The target is a universal stress protein from Gammaproteobacteria.

Target sequence: MSYQHILVAVDLSDASHKLIEKAIAQAKPTNSQLSIVFVDEEHIVKDSQEEKRFTQKLQSLAESCDYPITETLIVMGDLHMKVAGLVENKEFDLVVFGHHHNLISRMFSSAPKLVNNVNADLLVVYLDD

Starting antibody Fv, numbered sequentially along each chain: VH: QVQLQESGPGLVKPSETLSLTCTVSGFSKDSAFNHWVRQAPGKGLEWLGVIKDDGETYYNTPFTSRLTISVDTSKNQFSLKLSSVTAADTAVYYCARQALYNGIHWGQGTLVTVSS VL: EIVLTQSPDFQSVTPKEKVTITCRASQSVGLLLHWYQQKPDQSPKLLIKHANKLQSGIPSRFSGSGSGTDFTLTINSLEAEDAATYYCQQTFSDIRTFGQGTKLEIK

Modelled complex:
Amino acid sequence: MSYQHILVAVDLSDASHKLIEKAIAQAKPTNSQLSIVFVDEEHIVKDSQEEKRFTQKLQSLAESCDYPITETLIVMGDLHMKVAGLVENKEFDLVVFGHHHNLISRMFSSAPKLVNNVNADLLVVYLDD
Amino acid sequence: QVQLQESGPGLVKPSETLSLTCTVSGFSKDSAFNHWVRQAPGKGLEWLGVIKDDGETYYNTPFTSRLTISVDTSKNQFSLKLSSVTAADTAVYYCARQALYNGIHWGQGTLVTVSS
Amino acid sequence: EIVLTQSPDFQSVTPKEKVTITCRASQSVGLLLHWYQQKPDQSPKLLIKHANKLQSGIPSRFSGSGSGTDFTLTINSLEAEDAATYYCQQTFSDIRTFGQGTKLEIK
Repeated sequence: MSYQHILVAVDLSDASHKLIEKAIAQAKPTNSQLSIVFVDEEHIVKDSQEEKRFTQKLQSLAESCDYPITETLIVMGDLHMKVAGLVENKEFDLVVFGHHHNLISRMFSSAPKLVNNVNADLLVVYLDD
Repeated sequence: QVQLQESGPGLVKPSETLSLTCTVSGFSKDSAFNHWVRQAPGKGLEWLGVIKDDGETYYNTPFTSRLTISVDTSKNQFSLKLSSVTAADTAVYYCARQALYNGIHWGQGTLVTVSS
Repeated sequence: EIVLTQSPDFQSVTPKEKVTITCRASQSVGLLLHWYQQKPDQSPKLLIKHANKLQSGIPSRFSGSGSGTDFTLTINSLEAEDAATYYCQQTFSDIRTFGQGTKLEIK
């Protein structure tokens, strides 16, 4: 099964590199497009100065990746709603996101809403923190 | 800033084992691919192999029977052993470290001469 | 094994001229093709990553293009300091390979 455009949802923690490595493994055999999104559910980005700072951080992550990154995105709000909108508007066919063992992951903890609202395949990466 | 330095004997006798160590200094917390590349005098670059920080290795096909690459993350070092060397193994040997978030960094290279 | 074939092997070039170096892969490598510059007695230096991404600190006269099997490195107005050997490298395979190199000299 080949994907055309893969979206990776990151939280910009040290664990983000594991998510990206898994996404690259999916993209590489078929030369898929790969994009990265940071979803700001807790409204950490409060003004335009902070938006610039997080944008630069995300762009630096993309520039250092061992695979070409088509686009970097920052969105604010509910993870499942924003990911669903991105999938529909930008035609992603795979979303890669993390799950922590202790059920802290917002995306996996919202699995019924994700399944019902995201029209793409989902790859859940187990994160050991 | 990340810096790499090759170390080891510059002269090795035929049939013996060539042994080199690459020491990584500076910032190195990221998971990385640790490469060895060589260049015979007047010739092009030849990729020898790689070891990931978790120990997984890939060797270029001609070297699978003679090459061992190892890593010691506690010392920030990775090593090359090439057994049964001949004059054809005379080259400048480079180490390189490719981290996901810090790009690739090269050592300066060290000449190893195989001669009796 | 993925074989990279560069062309030409050697080129003598007048300053300010446009230089084109090609790299052909034996099978598709997508965009995972990189260009290195190596001057005498120096380590290789990464110029272009992922076919067309110019690295920080590299002059804008350098550019790359291509995907799949056919790739090009262009130097748009050659400077004397660009005399070097240029290598393509693929990272699509876990077993990396380099092209044979292209040596540029200044007339």

Every structure and binding effect described here is computed, not measured.

Step 1 is heavy-chain Y101F, in CDR-H3. Benchmarked against the starting design, it ranks far higher for predicted binding and is kept. Removing the hydroxyl costs a hydrogen bond to the backbone of target His17, but the ring adds target Ile20 and Cys65 to its contacts with His17 and Leu61. In this pose, those largely nonpolar surroundings probably suit phenylalanine better.

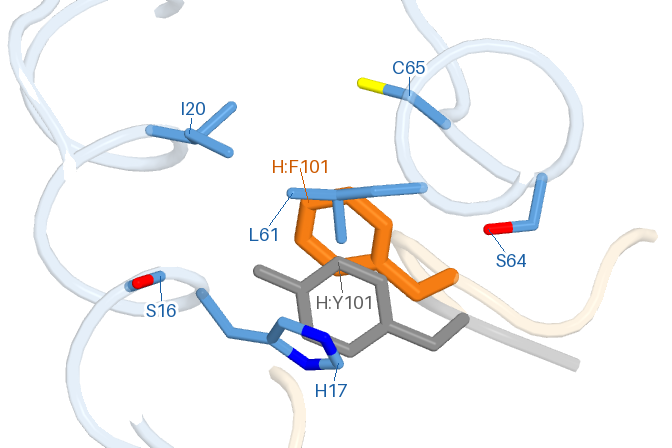
Heavy-chain Y101F, with the old side chain gray, the new one orange, and target residues including His17, Ile20, Leu61 and Cys65 blue. In every panel, a dashed line is a polar contact in that particular model; the text follows the consensus of the predictions, so the two can differ.

Step 2 is the neighboring heavy-chain L100F. The predicted binding outcome, against the best design so far, is a loss. Leucine touches target Glu21 and forms a backbone hydrogen bond with Asp66; phenylalanine instead lies against target Ser16, His17, Ile20 and Leu61. The binder shifts, and CDR-H1 loses hydrogen bonds to target His17 and Glu21, which may outweigh the new packing.

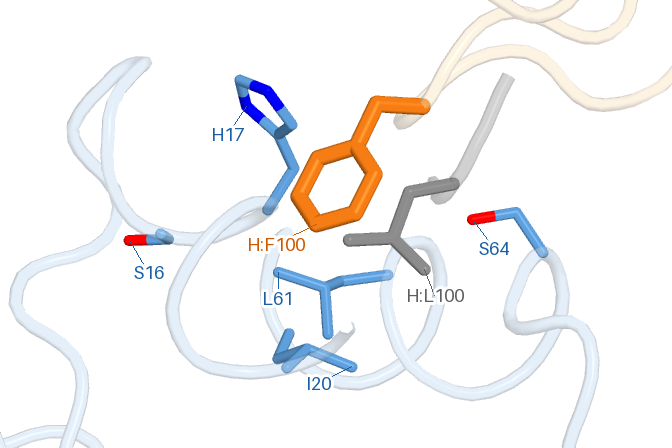
Heavy-chain L100F beside target Ser16, His17, Ile20 and Leu61, with the old binder overlaid on the new pose.

Step 3 combines heavy-chain D30N, Q98R and F101V. By the model's reckoning, this is a far weaker binder than the best design so far. Arg98 turns a hydrogen bond with target Asp66 into a salt bridge, but Asn30 loses the bond to target His17, and Val101 only grazes the surface the ring covered. Lost packing is a plausible cause, though no swap is isolated.

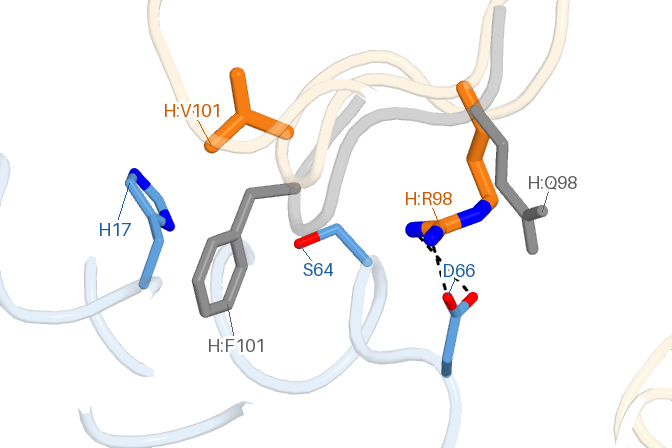
Heavy-chain F101V and Q98R with target His17, Ser64 and Asp66, the old binder overlaid on the new pose.

Step 4 pairs light-chain G30F and R96Y, in CDR-L1 and CDR-L3. The short version: likely worse binding. Phe30 rests on target Asn31, which glycine hardly reached. Tyr96 removes a positive charge near target Lys28 but finds no stable partner, and light-chain Leu32 loses target Tyr67. Any relief of repulsion seems insufficient to compensate.

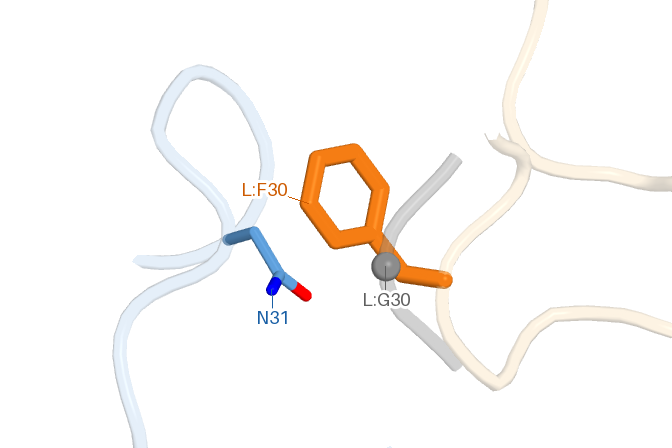
Light-chain G30F beside target Asn31.

Step 5 makes heavy-chain F33K, in CDR-H1, and F101Y. Benchmarked against the best design so far, the variant ranks higher for predicted binding, and both swaps carry forward. Where Phe33 had no steady contact, Lys33 forms salt bridges with target Glu21 and Asp66. The pose moves, and the restored tyrosine occupies a different spot, hydrogen bonding to the backbone of target Leu12 and Ser13 while lying against Lys57 and Leu61. Charge pairing may favor a pose in which the hydroxyl is useful, which would reconcile this with step 1.

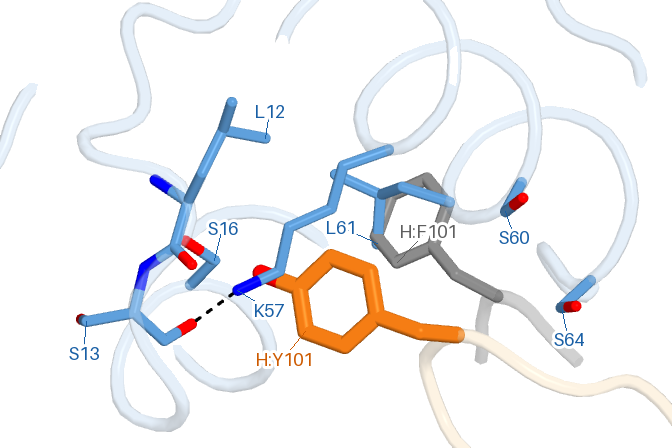
Heavy-chain F101Y with target Leu12, Ser13, Lys57 and Leu61, the old binder overlaid on the new pose.

Step 6 joins heavy-chain K52A, in CDR-H2, with L100W. Compared with the best design so far, the predicted binding outcome is a wash, and neither is kept. Ala52 gives up a salt bridge to target Glu21. Trp100 retains target His17 and Leu61 and trades Asp14 for Ile20 and Glu21. The effects may cancel, or both may be small.

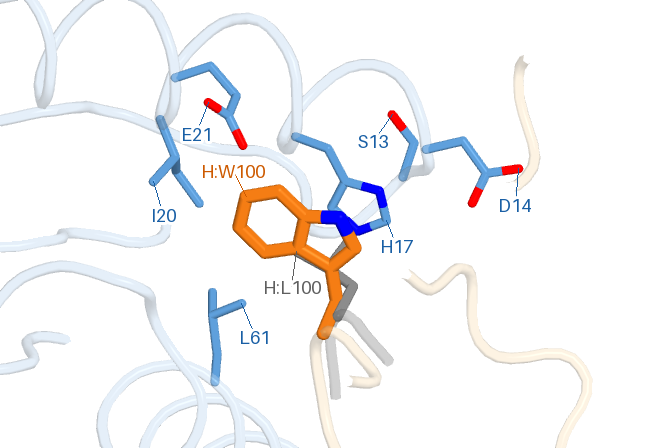
Heavy-chain L100W among target His17, Ile20, Glu21 and Leu61.

Step 7 changes CDR-H1 with heavy-chain K29R, D30E and S31Y. The model reckons this a stronger binder than the best design so far, and all three swaps are kept. Positions 29 and 30 only brush target Asp14, before and after. Tyr31 preserves the backbone hydrogen bond to Asp14 and the contact with target His17, but serine's side-chain bonds disappear, as does the bridge from heavy-chain Lys52 to target Glu21. These contacts do not explain the gain.

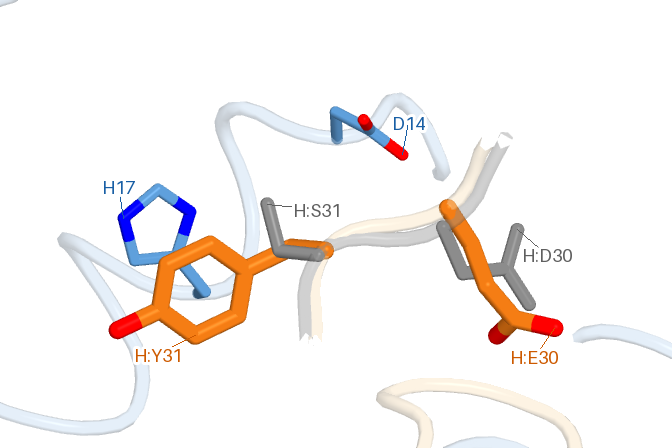
Heavy-chain S31Y and D30E beside target Asp14 and His17.

Step 8 is heavy-chain E30N alone. The short version: likely no change in binding, so glutamate stays. Either residue only skims target Asp14, suggesting that the negative charge matters little at this edge.

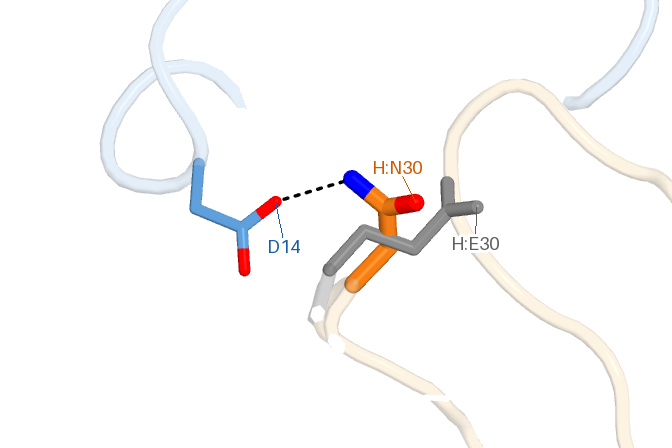
Heavy-chain E30N near target Asp14.

Step 9 pairs heavy-chain E30H and Y101L. Set against the best design so far, the variant ranks lower for predicted binding. His30 gains a hydrogen bond to target Asp14. Leu101 still meets target Lys57 and Leu61 but loses tyrosine's hydrogen bonds to Leu12, Ser13 and Ser16, so nonpolar contact alone appears insufficient in this pose.

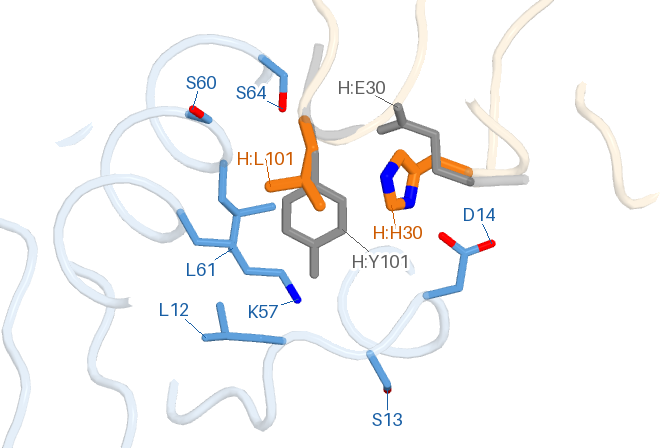
Heavy-chain Y101L and E30H with target Leu12, Ser13, Asp14, Lys57 and Leu61.

Step 10 combines heavy-chain D54H and Y101Q with light-chain H50Y. The computed binding outcome, relative to the best design so far, is a large loss. Heavy-chain position 54 remains peripheral, and light-chain Tyr50, in CDR-L2, adds a hydrogen bond to the backbone of target Tyr67. Heavy-chain Gln101, however, makes only glancing contact with target Ser60 and Ser64. Losing tyrosine's packing and hydrogen bonds there probably dominates.

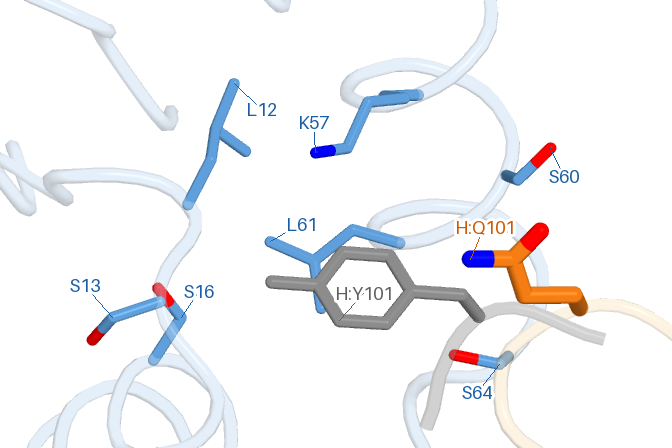
Heavy-chain Y101Q with target Leu12, Ser13, Ser60, Leu61 and Ser64.

Step 11 makes heavy-chain Y31R and light-chain R96Y. In short, binding is likely worse. Arg31 touches target Asp14 and His17 without the earlier backbone hydrogen bond. Light-chain Arg96 by now forms a salt bridge with target Asp66, which neutral tyrosine cannot replace. Either loss could contribute.

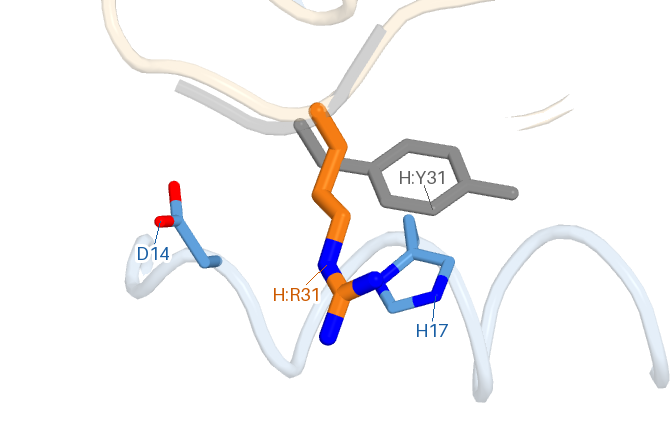
Heavy-chain Y31R beside target Asp14 and His17.

Step 12 pairs heavy-chain Y31K with K49Y in the light-chain framework. By the model's reckoning, the variant binds far more weakly than the best design so far. Lys49 donates hydrogen bonds to the backbone of target Glu63, Ser64 and Cys65, at a helix end where exposed carbonyls should welcome a positive charge. Tyr49 merely leans on Glu63. Lys31 also loses the backbone bond to target Asp14, and the binder shifts, so the blame may be shared.

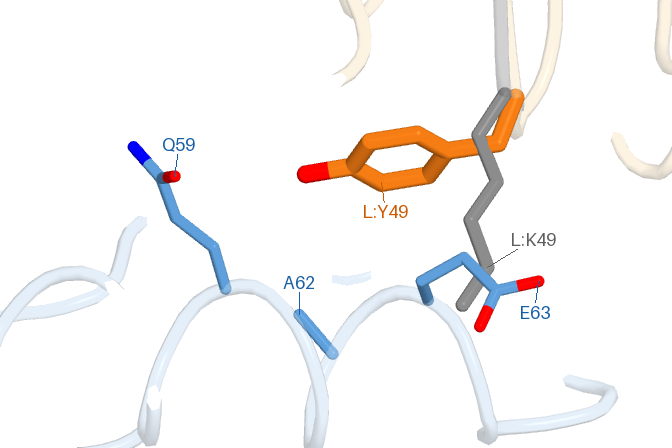
Light-chain K49Y with target Gln59, Ala62 and Glu63, the old binder overlaid on the new pose.

Step 13 combines heavy-chain L100W and Y101K with light-chain L32N. Benchmarked against the best design so far, it ranks lower for predicted binding. Trp100 broadens its contact and hydrogen bonds to target Asp14. Lys101 keeps a bond to target Leu12 but lacks the ring's packing, while Asn32 gives up leucine's hold on target Lys28 and Tyr67. The larger residue at 100 apparently cannot offset these losses.

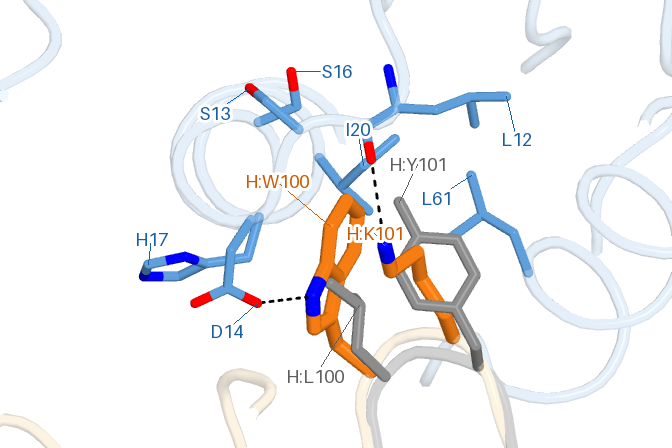
Heavy-chain L100W and Y101K with target Leu12, Asp14, His17, Ile20 and Leu61.

Step 14 makes heavy-chain Y101E with light-chain F92E and R96K. The predicted binding outcome, against the best design so far, is a large loss. The swaps replace Tyr101's ring, the Phe92 ring against target Lys28, and the arginine paired with target Asp66. The model cannot place this variant reliably, so its contacts offer no explanation.

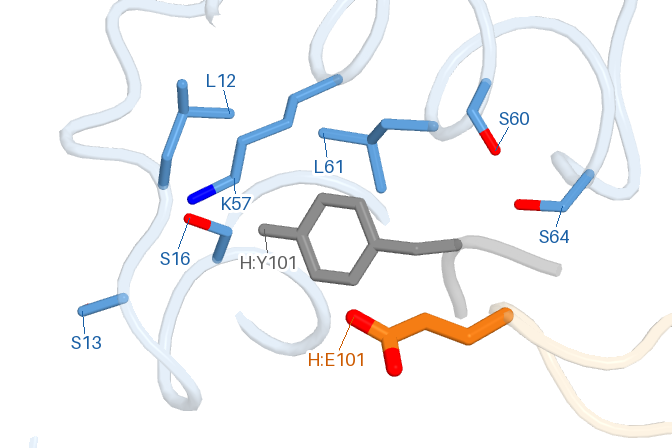
Heavy-chain Y101E with target Leu12, Ser13, Ser16, Lys57 and Leu61.

Step 15 is light-chain G30N. The model rates it about as good a binder as the best design so far, and glycine stays. Asparagine makes fuller contact with target Asn31 and hydrogen bonds to the backbone of Lys28, perhaps only repaying the cost of shedding water.

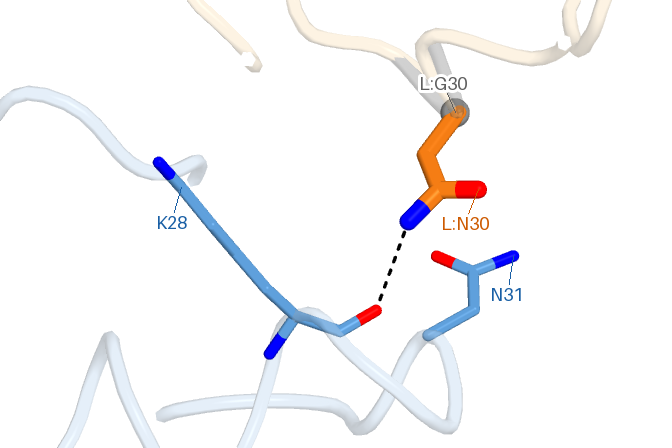
Light-chain G30N beside target Lys28 and Asn31.

Step 16 pairs heavy-chain K33L and Y101E. The short version: likely much worse binding. Leu33 forfeits the salt bridges to target Glu21 and Asp66. Glu101 lies against target Lys57 and Leu61 but loses the bonds to Leu12, Ser13 and Ser16. Both sets of interactions from step 5 are disrupted together, so their costs cannot be separated.

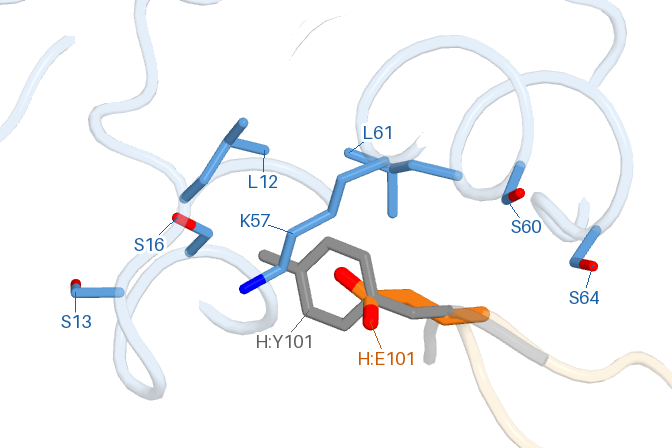
Heavy-chain Y101E with target Leu12, Ser13, Lys57, Leu61 and Ser64.

Step 17 is light-chain L31V, in CDR-L1. Benchmarked against the best design so far, it ranks about equally for predicted binding and is not kept. Both side chains rest on target Pro68, which seems to accept either nonpolar shape.

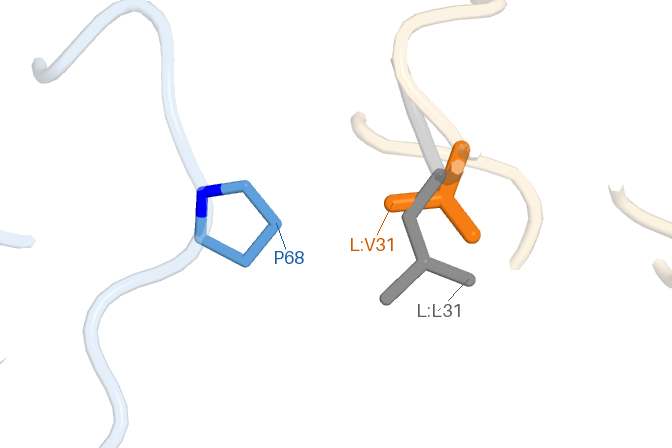
Light-chain L31V beside target Pro68.

The best design overall comes from step 7 and is predicted to bind far better than the start. It carries heavy-chain K29R, D30E, S31Y and F33K, with position 101 back at tyrosine.

Final sequence: VH: QVQLQESGPGLVKPSETLSLTCTVSGFSREYAKNHWVRQAPGKGLEWLGVIKDDGETYYNTPFTSRLTISVDTSKNQFSLKLSSVTAADTAVYYCARQALYNGIHWGQGTLVTVSS VL: EIVLTQSPDFQSVTPKEKVTITCRASQSVGLLLHWYQQKPDQSPKLLIKHANKLQSGIPSRFSGSGSGTDFTLTINSLEAEDAATYYCQQTFSDIRTFGQGTKLEIK

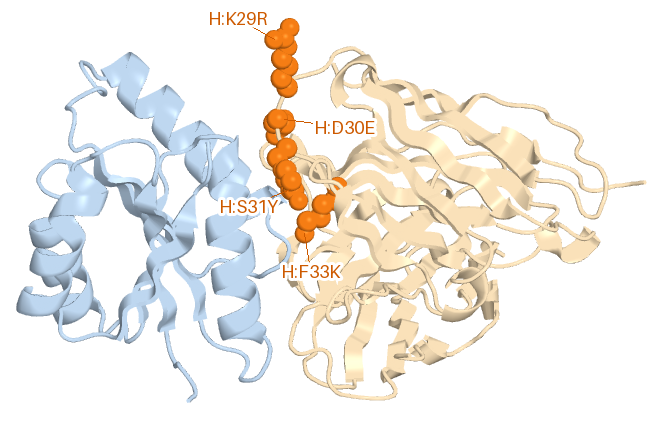
The final complex, with the target pale blue, the binder pale orange, and side chains that differ from the start as orange spheres.

The predictions favor an aromatic ring at heavy-chain 101, against target Leu61: phenylalanine in the early pose, and tyrosine, reaching target Leu12 and Ser13, alongside heavy-chain Lys33. They also favor positive charges with specific partners: heavy-chain Lys33 between target Glu21 and Asp66, light-chain Arg96 at Asp66, and light-chain Lys49 at the target backbone from Glu63 to Cys65. Around these, heavy-chain Tyr31 and Leu100 cover target His17, while nonpolar light-chain Leu32 and Phe92 cover target Lys28. Much of this evidence comes from combined swaps, so individual contributions remain inferred.

Heavy-chain 30 and light-chain 30 and 31 tolerate modest swaps without predicted benefit. The changes to avoid are nonaromatic residues at heavy-chain 101, phenylalanine at heavy-chain 100 in the early pose, and combinations that remove those three positive charges or put a basic residue at heavy-chain 31.